Designing a nanobody against the bacterial acid stress protein IbaG

Target, IbaG: MSIGTAEIERLITEAIPGAEVNADTDDGHHYTAVVVAEAFRGKSRVQQHQMVNAALKQVLDSGELHALALKTNAPE

Starting nanobody (VHH): QVQLVESGGGLVRTGGSLRLSCAASGSISGITNTKWYRQAPGLQREWIATIMRSGRTLYASSVEGRFTGSRENEETVYLYLNNLEPEDTAVYYCEVTDTKRGVEYWGQGTQVTVSS

In silico complex, binder last:
């Protein structure tokens, strides 16, 4: 079962208020998410990715989402 | 319910330009991203651009530098197609995401044809 891009975007936005999120997939199994949030300013890439993974913990643990590539930035 | 209408497609020569629009109506308060896709005959649908509520834009590499998206307001976004080539011929669709409901809405598409 694929979770869908809209739900991924919802979960990240809920956990990181003000985040702008674009999730995409070609096959419903391998996802890419671009996340831009002020909360990322001053944080390492690892820390930023940990914040996103925390937002998605339940769906990662359940296996609904199992292949996710992240690109994270603070707003320019 | 959200309804989307794409417009602005047409026939244009190689090197030409078009402006597409995507207009949303209905219960749009929860709408966030507007995404553009295209599909040529016999091919899979291809993501080409995302225009976020803030106006931030993302592009696929195949169109970056040639296409420009902009947000007019909460209801309407534009996609400017410049330096068009025959391989850009496709039906162009817009899609919006309602992140509060976790659903997507799609338009019916607008045809873009680029002649050599």
């Amino acid at each position: 079962m694929s979770i869908g891009t809209a739900e991924i975007e919802r979960l990240i936005t809920e956990a990181i208020p003000g985040a702008e999120v674009n999730a995409d997939t070609d096959d419903g199994h391998h996802y890419t998410a671009v996340v831009v949030a002020e909360a990322f300013r001053g944080k390492s890439r690892v820390q930023q990715h940990q914040m996103v993974n925390a937002a998605l913990k339940q769906v990662l643990d359940s296996g609904e989402l199992h292949a996710l590539a992240l690109k994270t930035n603070a707003p320019e | 319910q959200v309804q989307l209408v794409e417009s602005g497609g047409g026939l244009v020569r190689t090197g030409g330009s078009l402006r597409l629009s995507c207009a949303a109506s209905g219960s749009i308060s929860g709408i966030t991203n507007t995404k553009w896709y295209r599909q040529a005959p016999g091919l899979q649908r291809e993501w080409i651009a995302t225009i976020m509520r803030s106006g931030r834009t993302l592009y696929a590499s195949s169109v970056e530098g040639r296409f420009t998206g902009s947000r007019e307001n909460e209801e309407t976004v534009y996609l400017y197609l410049n330096n068009l080539e025959p391989e850009d011929t496709a039906v162009y669709y817009c899609e919006v995401t309602d992140t509060k409901r976790g659903v997507e809405y799609w338009g019916q598409g607008t045809q873009v044809t680029v002649s050599s």

The site combined a helical face of IbaG, from Thr5 to Thr13, with a strand from Glu20 to Asp24 and nearby Val34. Both chains are numbered sequentially here, without an antibody numbering scheme. All structures and effects on binding were inferred by computation, and none was measured.

In the starting model, Asn33 and Lys35 of the binder's CDR1 hydrogen-bonded to the target backbone at Val21 and Ala23, respectively, and Lys35 formed a salt bridge with target Glu9. In CDR2, Thr50, Met52 and Leu58 gathered around target Asn22, while Ser54 and Arg56 engaged target Glu20. Thr97 in CDR3 rested on target Ala6. Each mutant was made from and compared with the reference, meaning the best design up to that point.

1. Changing arginine 56 to lysine and leucine 58 to valine in CDR2 was expected to hurt. Arg56 had paired with target Glu20 and leaned on Val36, and Leu58 had covered target Asn22 and Val34. The mutant could not be placed reliably. Both replacements kept the chemical class but shortened the side chain, so reach may have mattered.

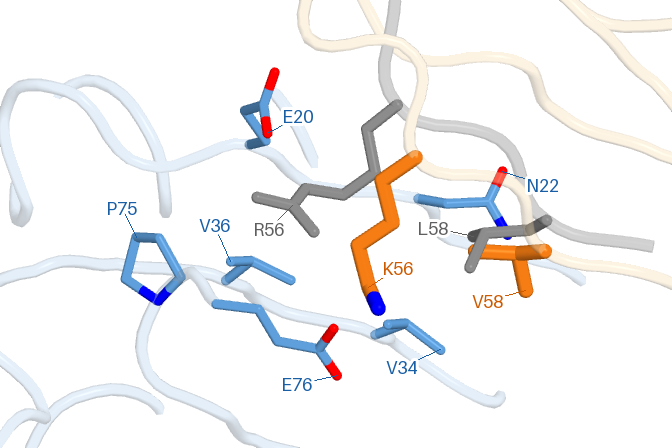
Arginine 56 to lysine and leucine 58 to valine near target Glu20, Asn22, Val34 and Val36, with old side chains gray, new ones orange and target residues blue. Each close-up shows one of several predicted models, with close polar atoms joined by dashes; the description keeps to bonds found in a majority of the models.

2. A mutant combining serine 54 to arginine, arginine 56 to valine, threonine 99 to tyrosine and lysine 100 to arginine was predicted to hurt. It removed both CDR2 side chains that had bonded to target Glu20, a plausible reason that no dependable binding geometry emerged. The two CDR3 residues had only grazed the target helix, though their share could not be separated.

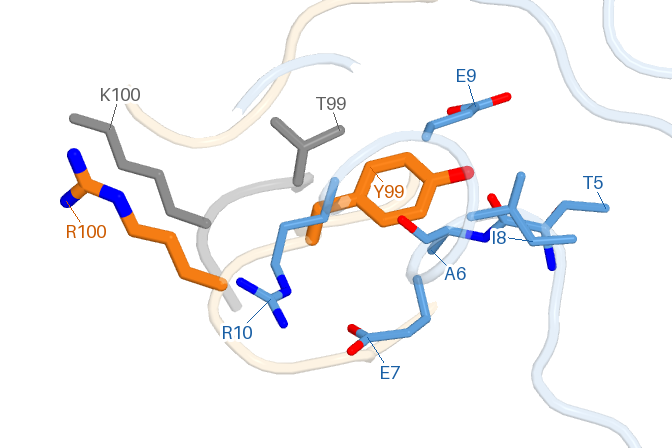
Threonine 99 to tyrosine and lysine 100 to arginine, overlaid on the earlier pose by target Ala6, Glu9 and Arg10.

3. Threonine 99 to asparagine was expected to make no real difference, and was not kept. Thr99 had brushed target Glu9 and Arg10, and asparagine did the same while just reaching target Thr13. One small polar residue had replaced another without making a firm interaction.

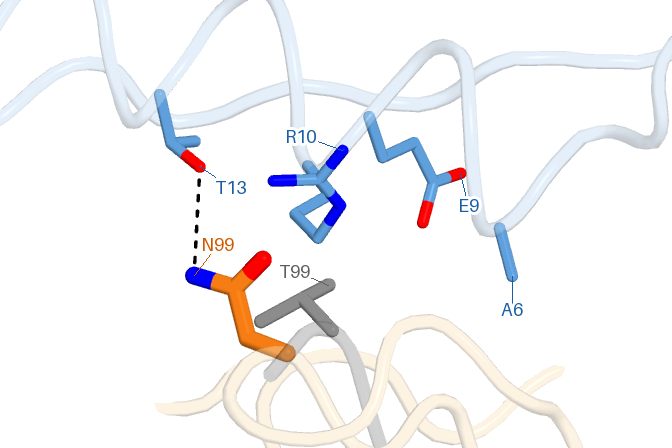
Threonine 99 to asparagine beside target Glu9, Arg10 and Thr13.

4. In CDR1, asparagine 33 to glutamate was expected to hurt. Asn33 had hydrogen-bonded to the backbone of target Val21, whereas the mutant's placement was uncertain. A glutamate side chain normally cannot donate a hydrogen bond, and its charge may also have been repelled by target Glu9.

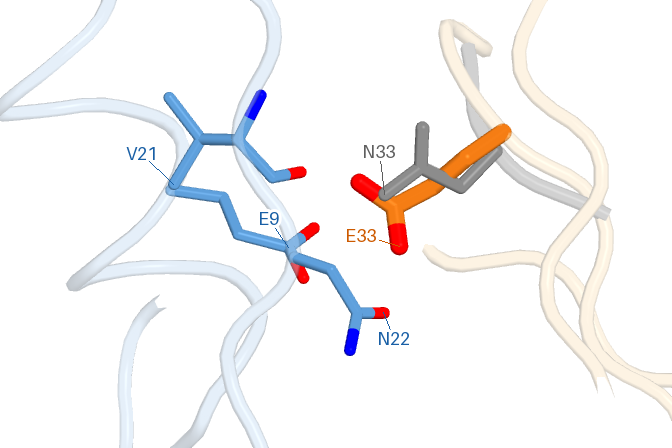
Asparagine 33 to glutamate, superimposed on the earlier pose near target Glu9, Val21 and Asn22.

5. The prediction for methionine 52 to lysine with threonine 99 to lysine was that they would hurt. Met52 had lain along target Glu20, Val21 and Asn22, while Thr99 had been peripheral. No trustworthy complex resulted. Partly burying a charge at position 52 could have been costly, but neither replacement was tested alone.

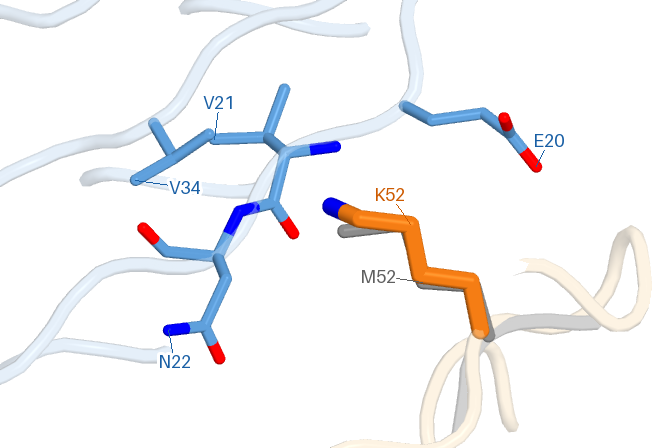
Methionine 52 to lysine, set on the earlier pose against target Glu20, Val21 and Asn22.

6. Serine 54 to glycine, paired with lysine 100 to arginine, was expected to hurt. Glycine removed the hydroxyl that had bonded to target Glu20 and may have loosened CDR2, while Lys100 had scarcely met target Arg10. The model was too uncertain to show new contacts.

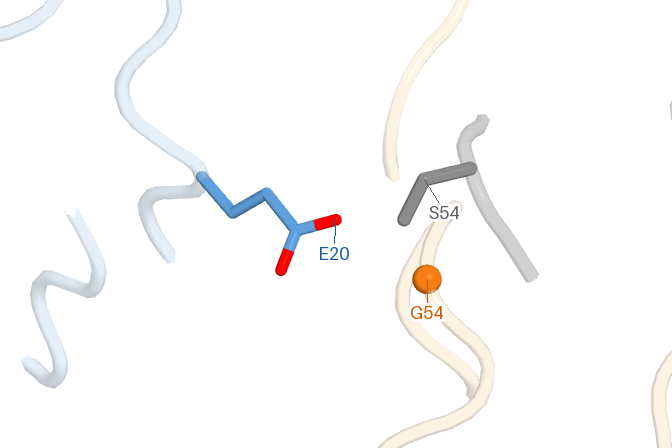
Serine 54 to glycine next to target Glu20.

7. Two CDR3 replacements, arginine 101 to tryptophan and glycine 102 to alanine, were expected to help, and both entered the reference. Arg101 had made no lasting contact, and tryptophan only skimmed target Arg10. Where Gly102 had hardly reached target Ala6, alanine settled against both Ala6 and Arg10. Its methyl group may have filled a small gap, although removing a positive charge near target Arg10 could also have contributed.

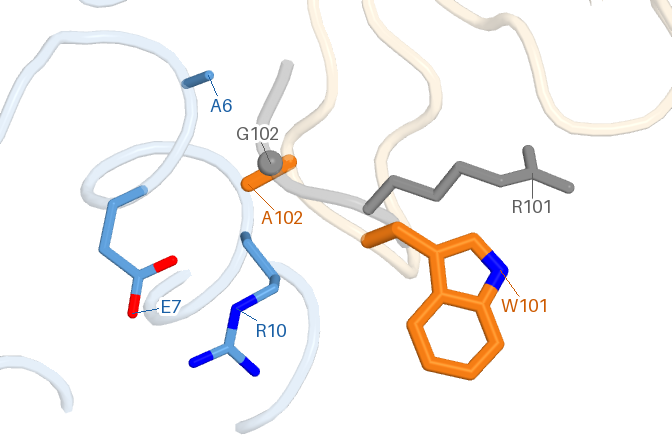
Glycine 102 to alanine and arginine 101 to tryptophan facing target Ala6, Glu7 and Arg10.

8. On its own, leucine 58 to threonine was predicted to help, so this mutant became the reference. Leucine's packing on target Asn22 and Val34 gave way to a hydrogen bond with target Asp24, a natural partner for a hydroxyl. Binder Asn33 gained hydrogen bonds to target Glu9 and Asn22, while binder Thr50 lost its bond to Asn22. The benefit may therefore have come partly from a wider rearrangement.

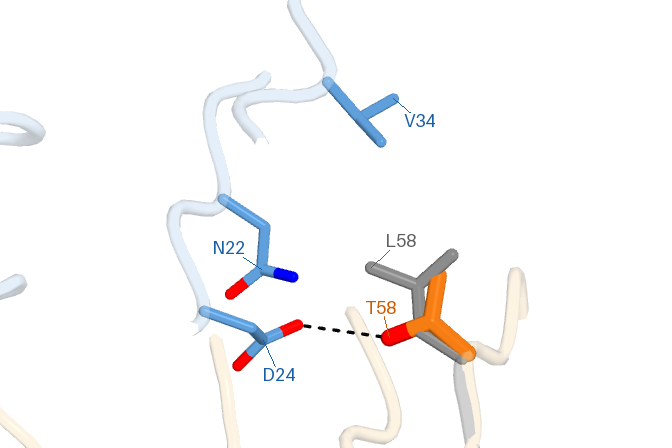
Leucine 58 to threonine near target Asn22, Asp24 and Val34, with the old binder overlaid on the new pose.

9. Together, asparagine 33 to arginine, methionine 52 to valine, serine 54 to asparagine and arginine 56 to glutamate were expected to hurt badly. The first three positions had held the target strand from Glu20 to Asn22, and the mutant found no convincing placement. Crowding at position 33 and a new negative charge near target Glu20 were both possible causes.

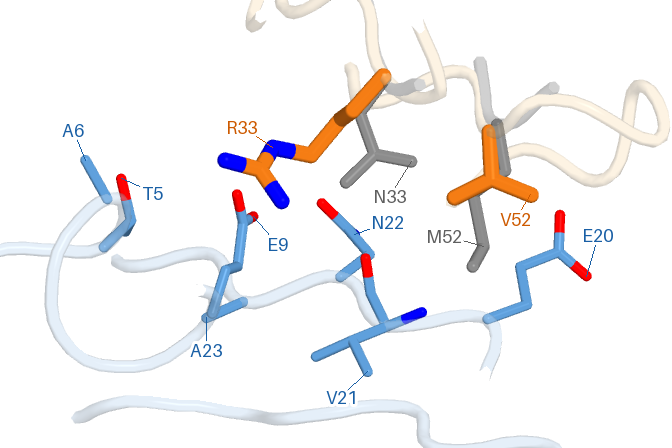
Asparagine 33 to arginine and methionine 52 to valine, placed on the earlier pose by target Glu9, Glu20, Val21 and Asn22.

10. Methionine 52 to phenylalanine with threonine 99 to asparagine was predicted to hurt a great deal. The ring kept methionine's contacts with target Glu20 and Val21 but not Asn22 or Val34, and Asn99 only brushed the helix where threonine had rested on target Thr13. Binder Trp47, Thr50 and Thr58 gained contacts with target Asn22 as binder Asn33 let go of it, and binder Lys35 lost a salt bridge to target Asp24. The losses apparently outweighed the gains in this background.

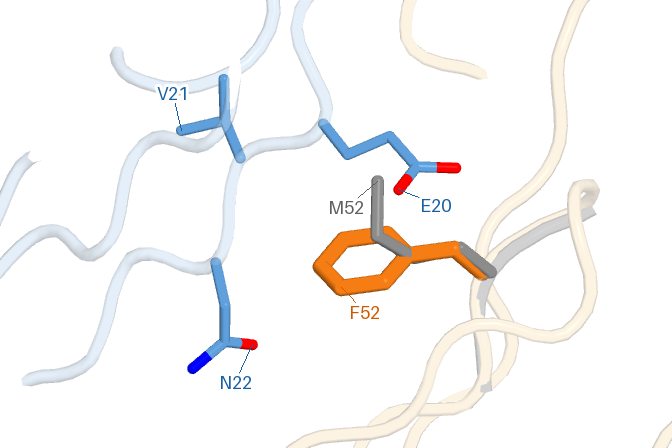
Methionine 52 to phenylalanine by target Glu20, Val21 and Asn22, with the old binder superimposed on the new pose.

11. The single replacement of threonine 99 to aspartate was expected to hurt severely. Thr99 had sat against target Thr13, and with aspartate no reliable complex was found. Since the similarly sized asparagine had been tolerated in the starting design, negative charge near target Glu9 was a likely culprit.

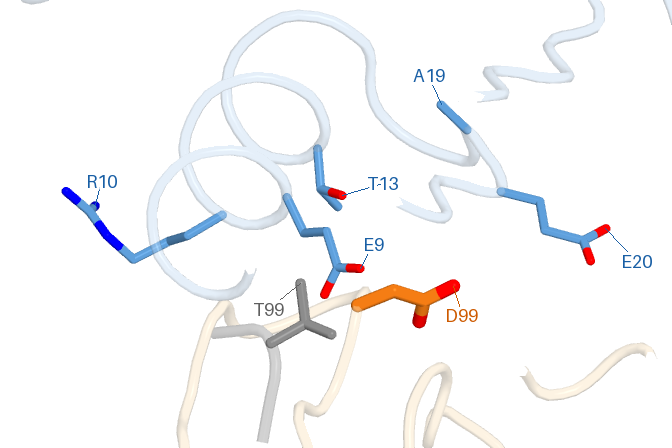
Threonine 99 to aspartate near target Glu9, Arg10 and Thr13.

12. Combining asparagine 33 to lysine, methionine 52 to histidine, serine 54 to asparagine and arginine 56 to tyrosine was expected to hurt greatly. This altered the hydrogen-bonding partners of target Glu9, Glu20, Val21 and Asn22 along with the packing over the strand. The binding geometry became uncertain, and no single replacement could be blamed.

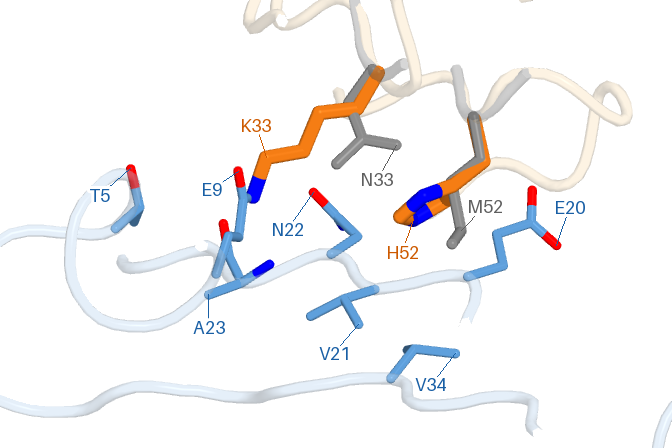
Asparagine 33 to lysine and methionine 52 to histidine, overlaid on the earlier pose near target Glu9, Glu20, Val21 and Asn22.

13. A mutant carrying isoleucine 31 to valine, threonine 58 to leucine, threonine 99 to asparagine and lysine 100 to glutamate was predicted to hurt substantially. Position 31 stayed out of contact, and Leu58 exchanged the bond to target Asp24 for packing on Asn22 and Val34. Asn99 met the helix only lightly, and Glu100 lost lysine's faint contact with target Arg10. Binder Asn33 and Lys35 also lost bonds to target Asn22, which new contacts from binder Thr50, Ala102 and Glu104 seemingly did not offset.

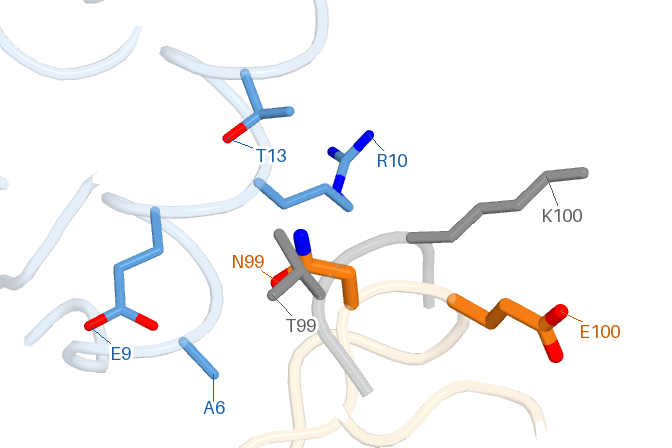
Threonine 99 to asparagine and lysine 100 to glutamate alongside target Ala6, Glu9, Arg10 and Thr13.

14. Arginine 56 to valine, made alone, was expected to hurt sharply. In this reference Arg56 had only grazed target Val36, so the contacts did not explain why the mutant could not be positioned with confidence. Longer-range attraction to target Glu20 was one possibility.

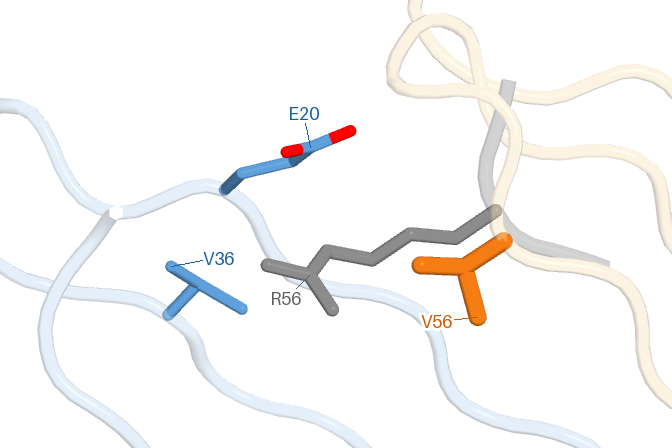
Arginine 56 to valine beside target Glu20 and Val36.

15. Methionine 52 to phenylalanine, threonine 58 to leucine, glutamate 95 to threonine and threonine 99 to asparagine were jointly expected to help, and all passed into the reference. Phe52 covered target Glu20 and Val21, while Leu58 gave up the bond to target Asp24 and covered Asn22 and Val34, which methionine had also reached. Asn99 lay against target Arg10 and hydrogen-bonded to Thr13, where threonine had simply packed. Shifts elsewhere resembled those in mutant 10, which differed only at positions 58 and 95. Leucine may have complemented the ring, or removing Glu95 may have eased repulsion from the acidic site, although position 95 had no steady contact before or after.

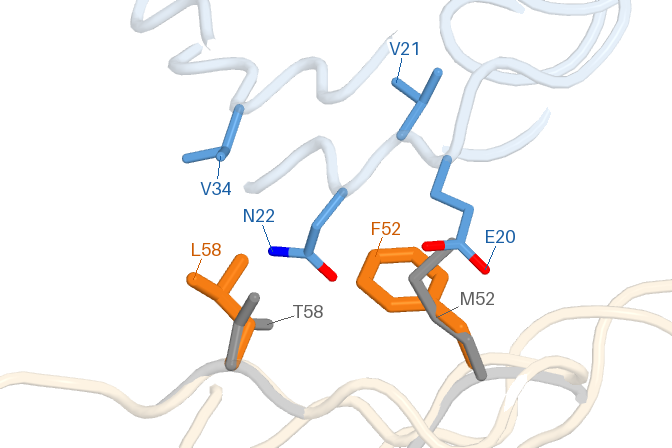
Methionine 52 to phenylalanine and threonine 58 to leucine by target Glu20, Val21, Asn22 and Val34, with the old binder set on the new pose.

16. Changing leucine 58 to lysine and glutamate 104 to glutamine was predicted to hurt heavily. Leu58 had rested on target Asn22 and Val34, and Glu104 had hydrogen-bonded to target Thr5. No credible arrangement emerged, perhaps because a long, charged side chain suited the surface at target Val34 poorly.

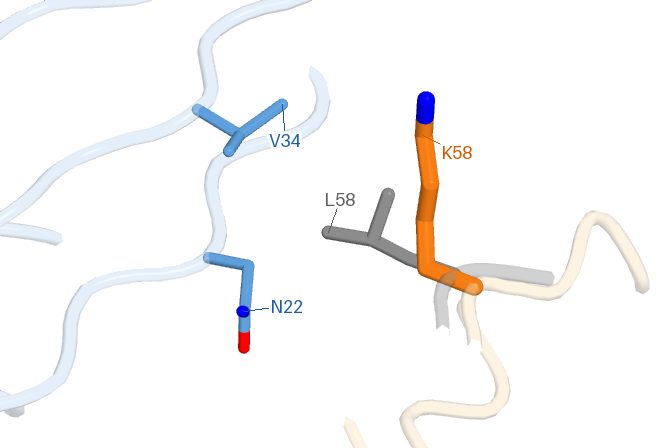
Leucine 58 to lysine facing target Asn22 and Val34.

17. In CDR3, threonine 97 to lysine was expected to hurt badly. Threonine had touched target Ala6 and Glu9 lightly, whereas lysine pressed against both, formed a salt bridge with Glu9 and hydrogen-bonded to Thr5. Binder Asn33, however, lost its own bond to target Glu9. Competition for that carboxylate may have mattered, but the contacts alone did not explain so large a penalty.

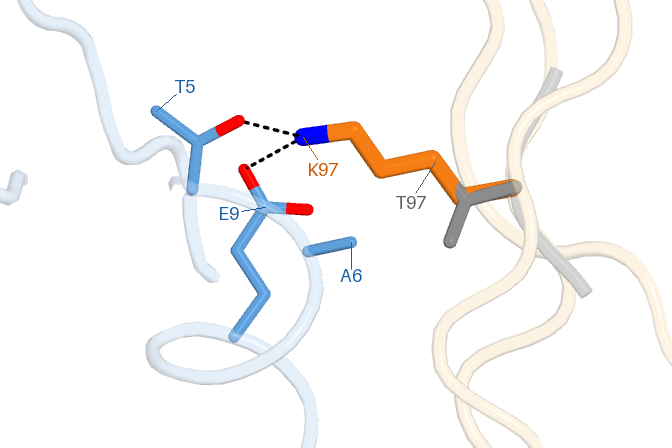
Threonine 97 to lysine next to target Thr5, Ala6 and Glu9.

18. The set of asparagine 33 to leucine, threonine 50 to aspartate, phenylalanine 52 to tryptophan and glutamate 104 to glycine was expected to hurt severely. It replaced side chains that had hydrogen-bonded to target Thr5, Glu9, Val21 and Asn22, and enlarged the ring over the strand. Any of these changes might have left the complex as poorly defined as it was.

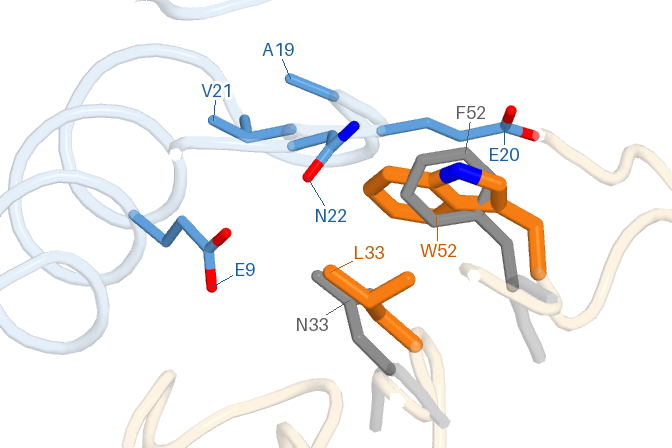
Phenylalanine 52 to tryptophan and asparagine 33 to leucine, superimposed on the earlier pose by target Glu9, Glu20, Val21 and Asn22.

19. Asparagine 33 to glutamine with alanine 102 to lysine was predicted to hurt greatly. Gln33 preserved the bonds to target Glu9 and the Val21 backbone. Lys102 still met target Arg10 but lost alanine's fit against Ala6 and Glu7, and binder Thr50 no longer packed against target Asn22. Either longer side chain could have disturbed the close fit.

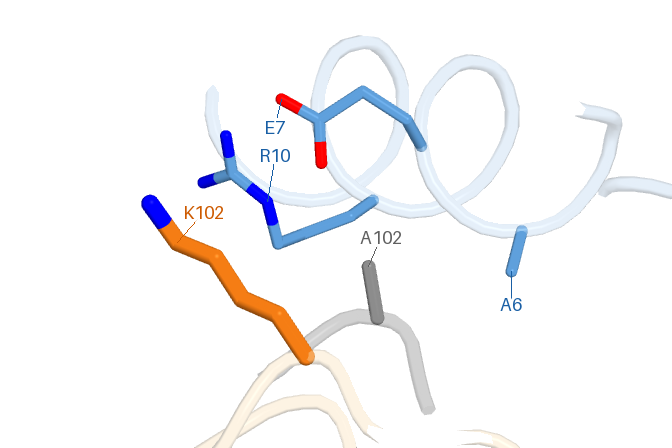
Alanine 102 to lysine near target Ala6, Glu7 and Arg10.

The best design overall was mutant 15, which had a confidently modelled interface and was predicted to be far better than the start. It carried methionine 52 to phenylalanine, glutamate 95 to threonine, threonine 99 to asparagine, arginine 101 to tryptophan and glycine 102 to alanine, with position 58 back at its original leucine.

Final nanobody: QVQLVESGGGLVRTGGSLRLSCAASGSISGITNTKWYRQAPGLQREWIATIFRSGRTLYASSVEGRFTGSRENEETVYLYLNNLEPEDTAVYYCTVTDNKWAVEYWGQGTQVTVSS

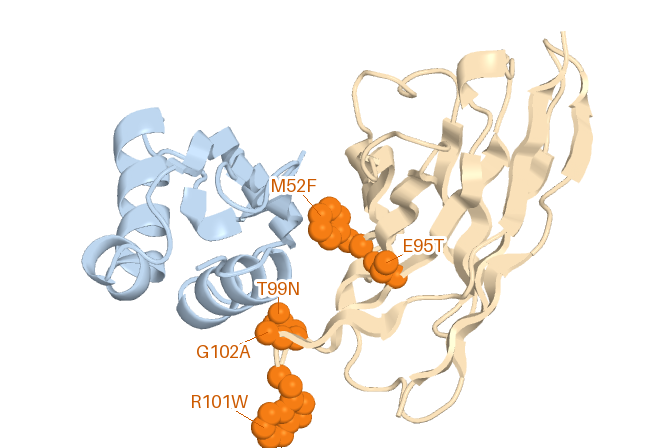
The whole final complex, with IbaG pale blue, the nanobody pale orange and side chains that differ from the start as orange spheres.

The predictions favored a binder that held both the strand and the helix of IbaG. Binder Asn33 and Lys35 linked the two by donating hydrogen bonds to the strand backbone while engaging target Glu9. Target Glu20 was best served by a small hydroxyl at binder position 54 and arginine at 56, and target Asn22 by binder Thr50 and framework Trp47. Positions 52 and 58 appeared to depend on their background: methionine did well with threonine, and phenylalanine with leucine when Thr95 and Asn99 were also present. Along the helix, the favored design offered a neutral polar residue at 99, a small alanine at 102 next to Trp101, and Glu104 as a partner for target Thr5.

The predictions argued against acidic residues at binder positions 33 and 99, valine at 56 and lysine at 97, each of which was tested alone. Lysine at 52, 58 or 102 also looked unfavorable, though it appeared only in combinations. Overall, the models favored preserving the polar contacts to target Glu9, Glu20 and the strand backbone, with close, uncharged packing around them.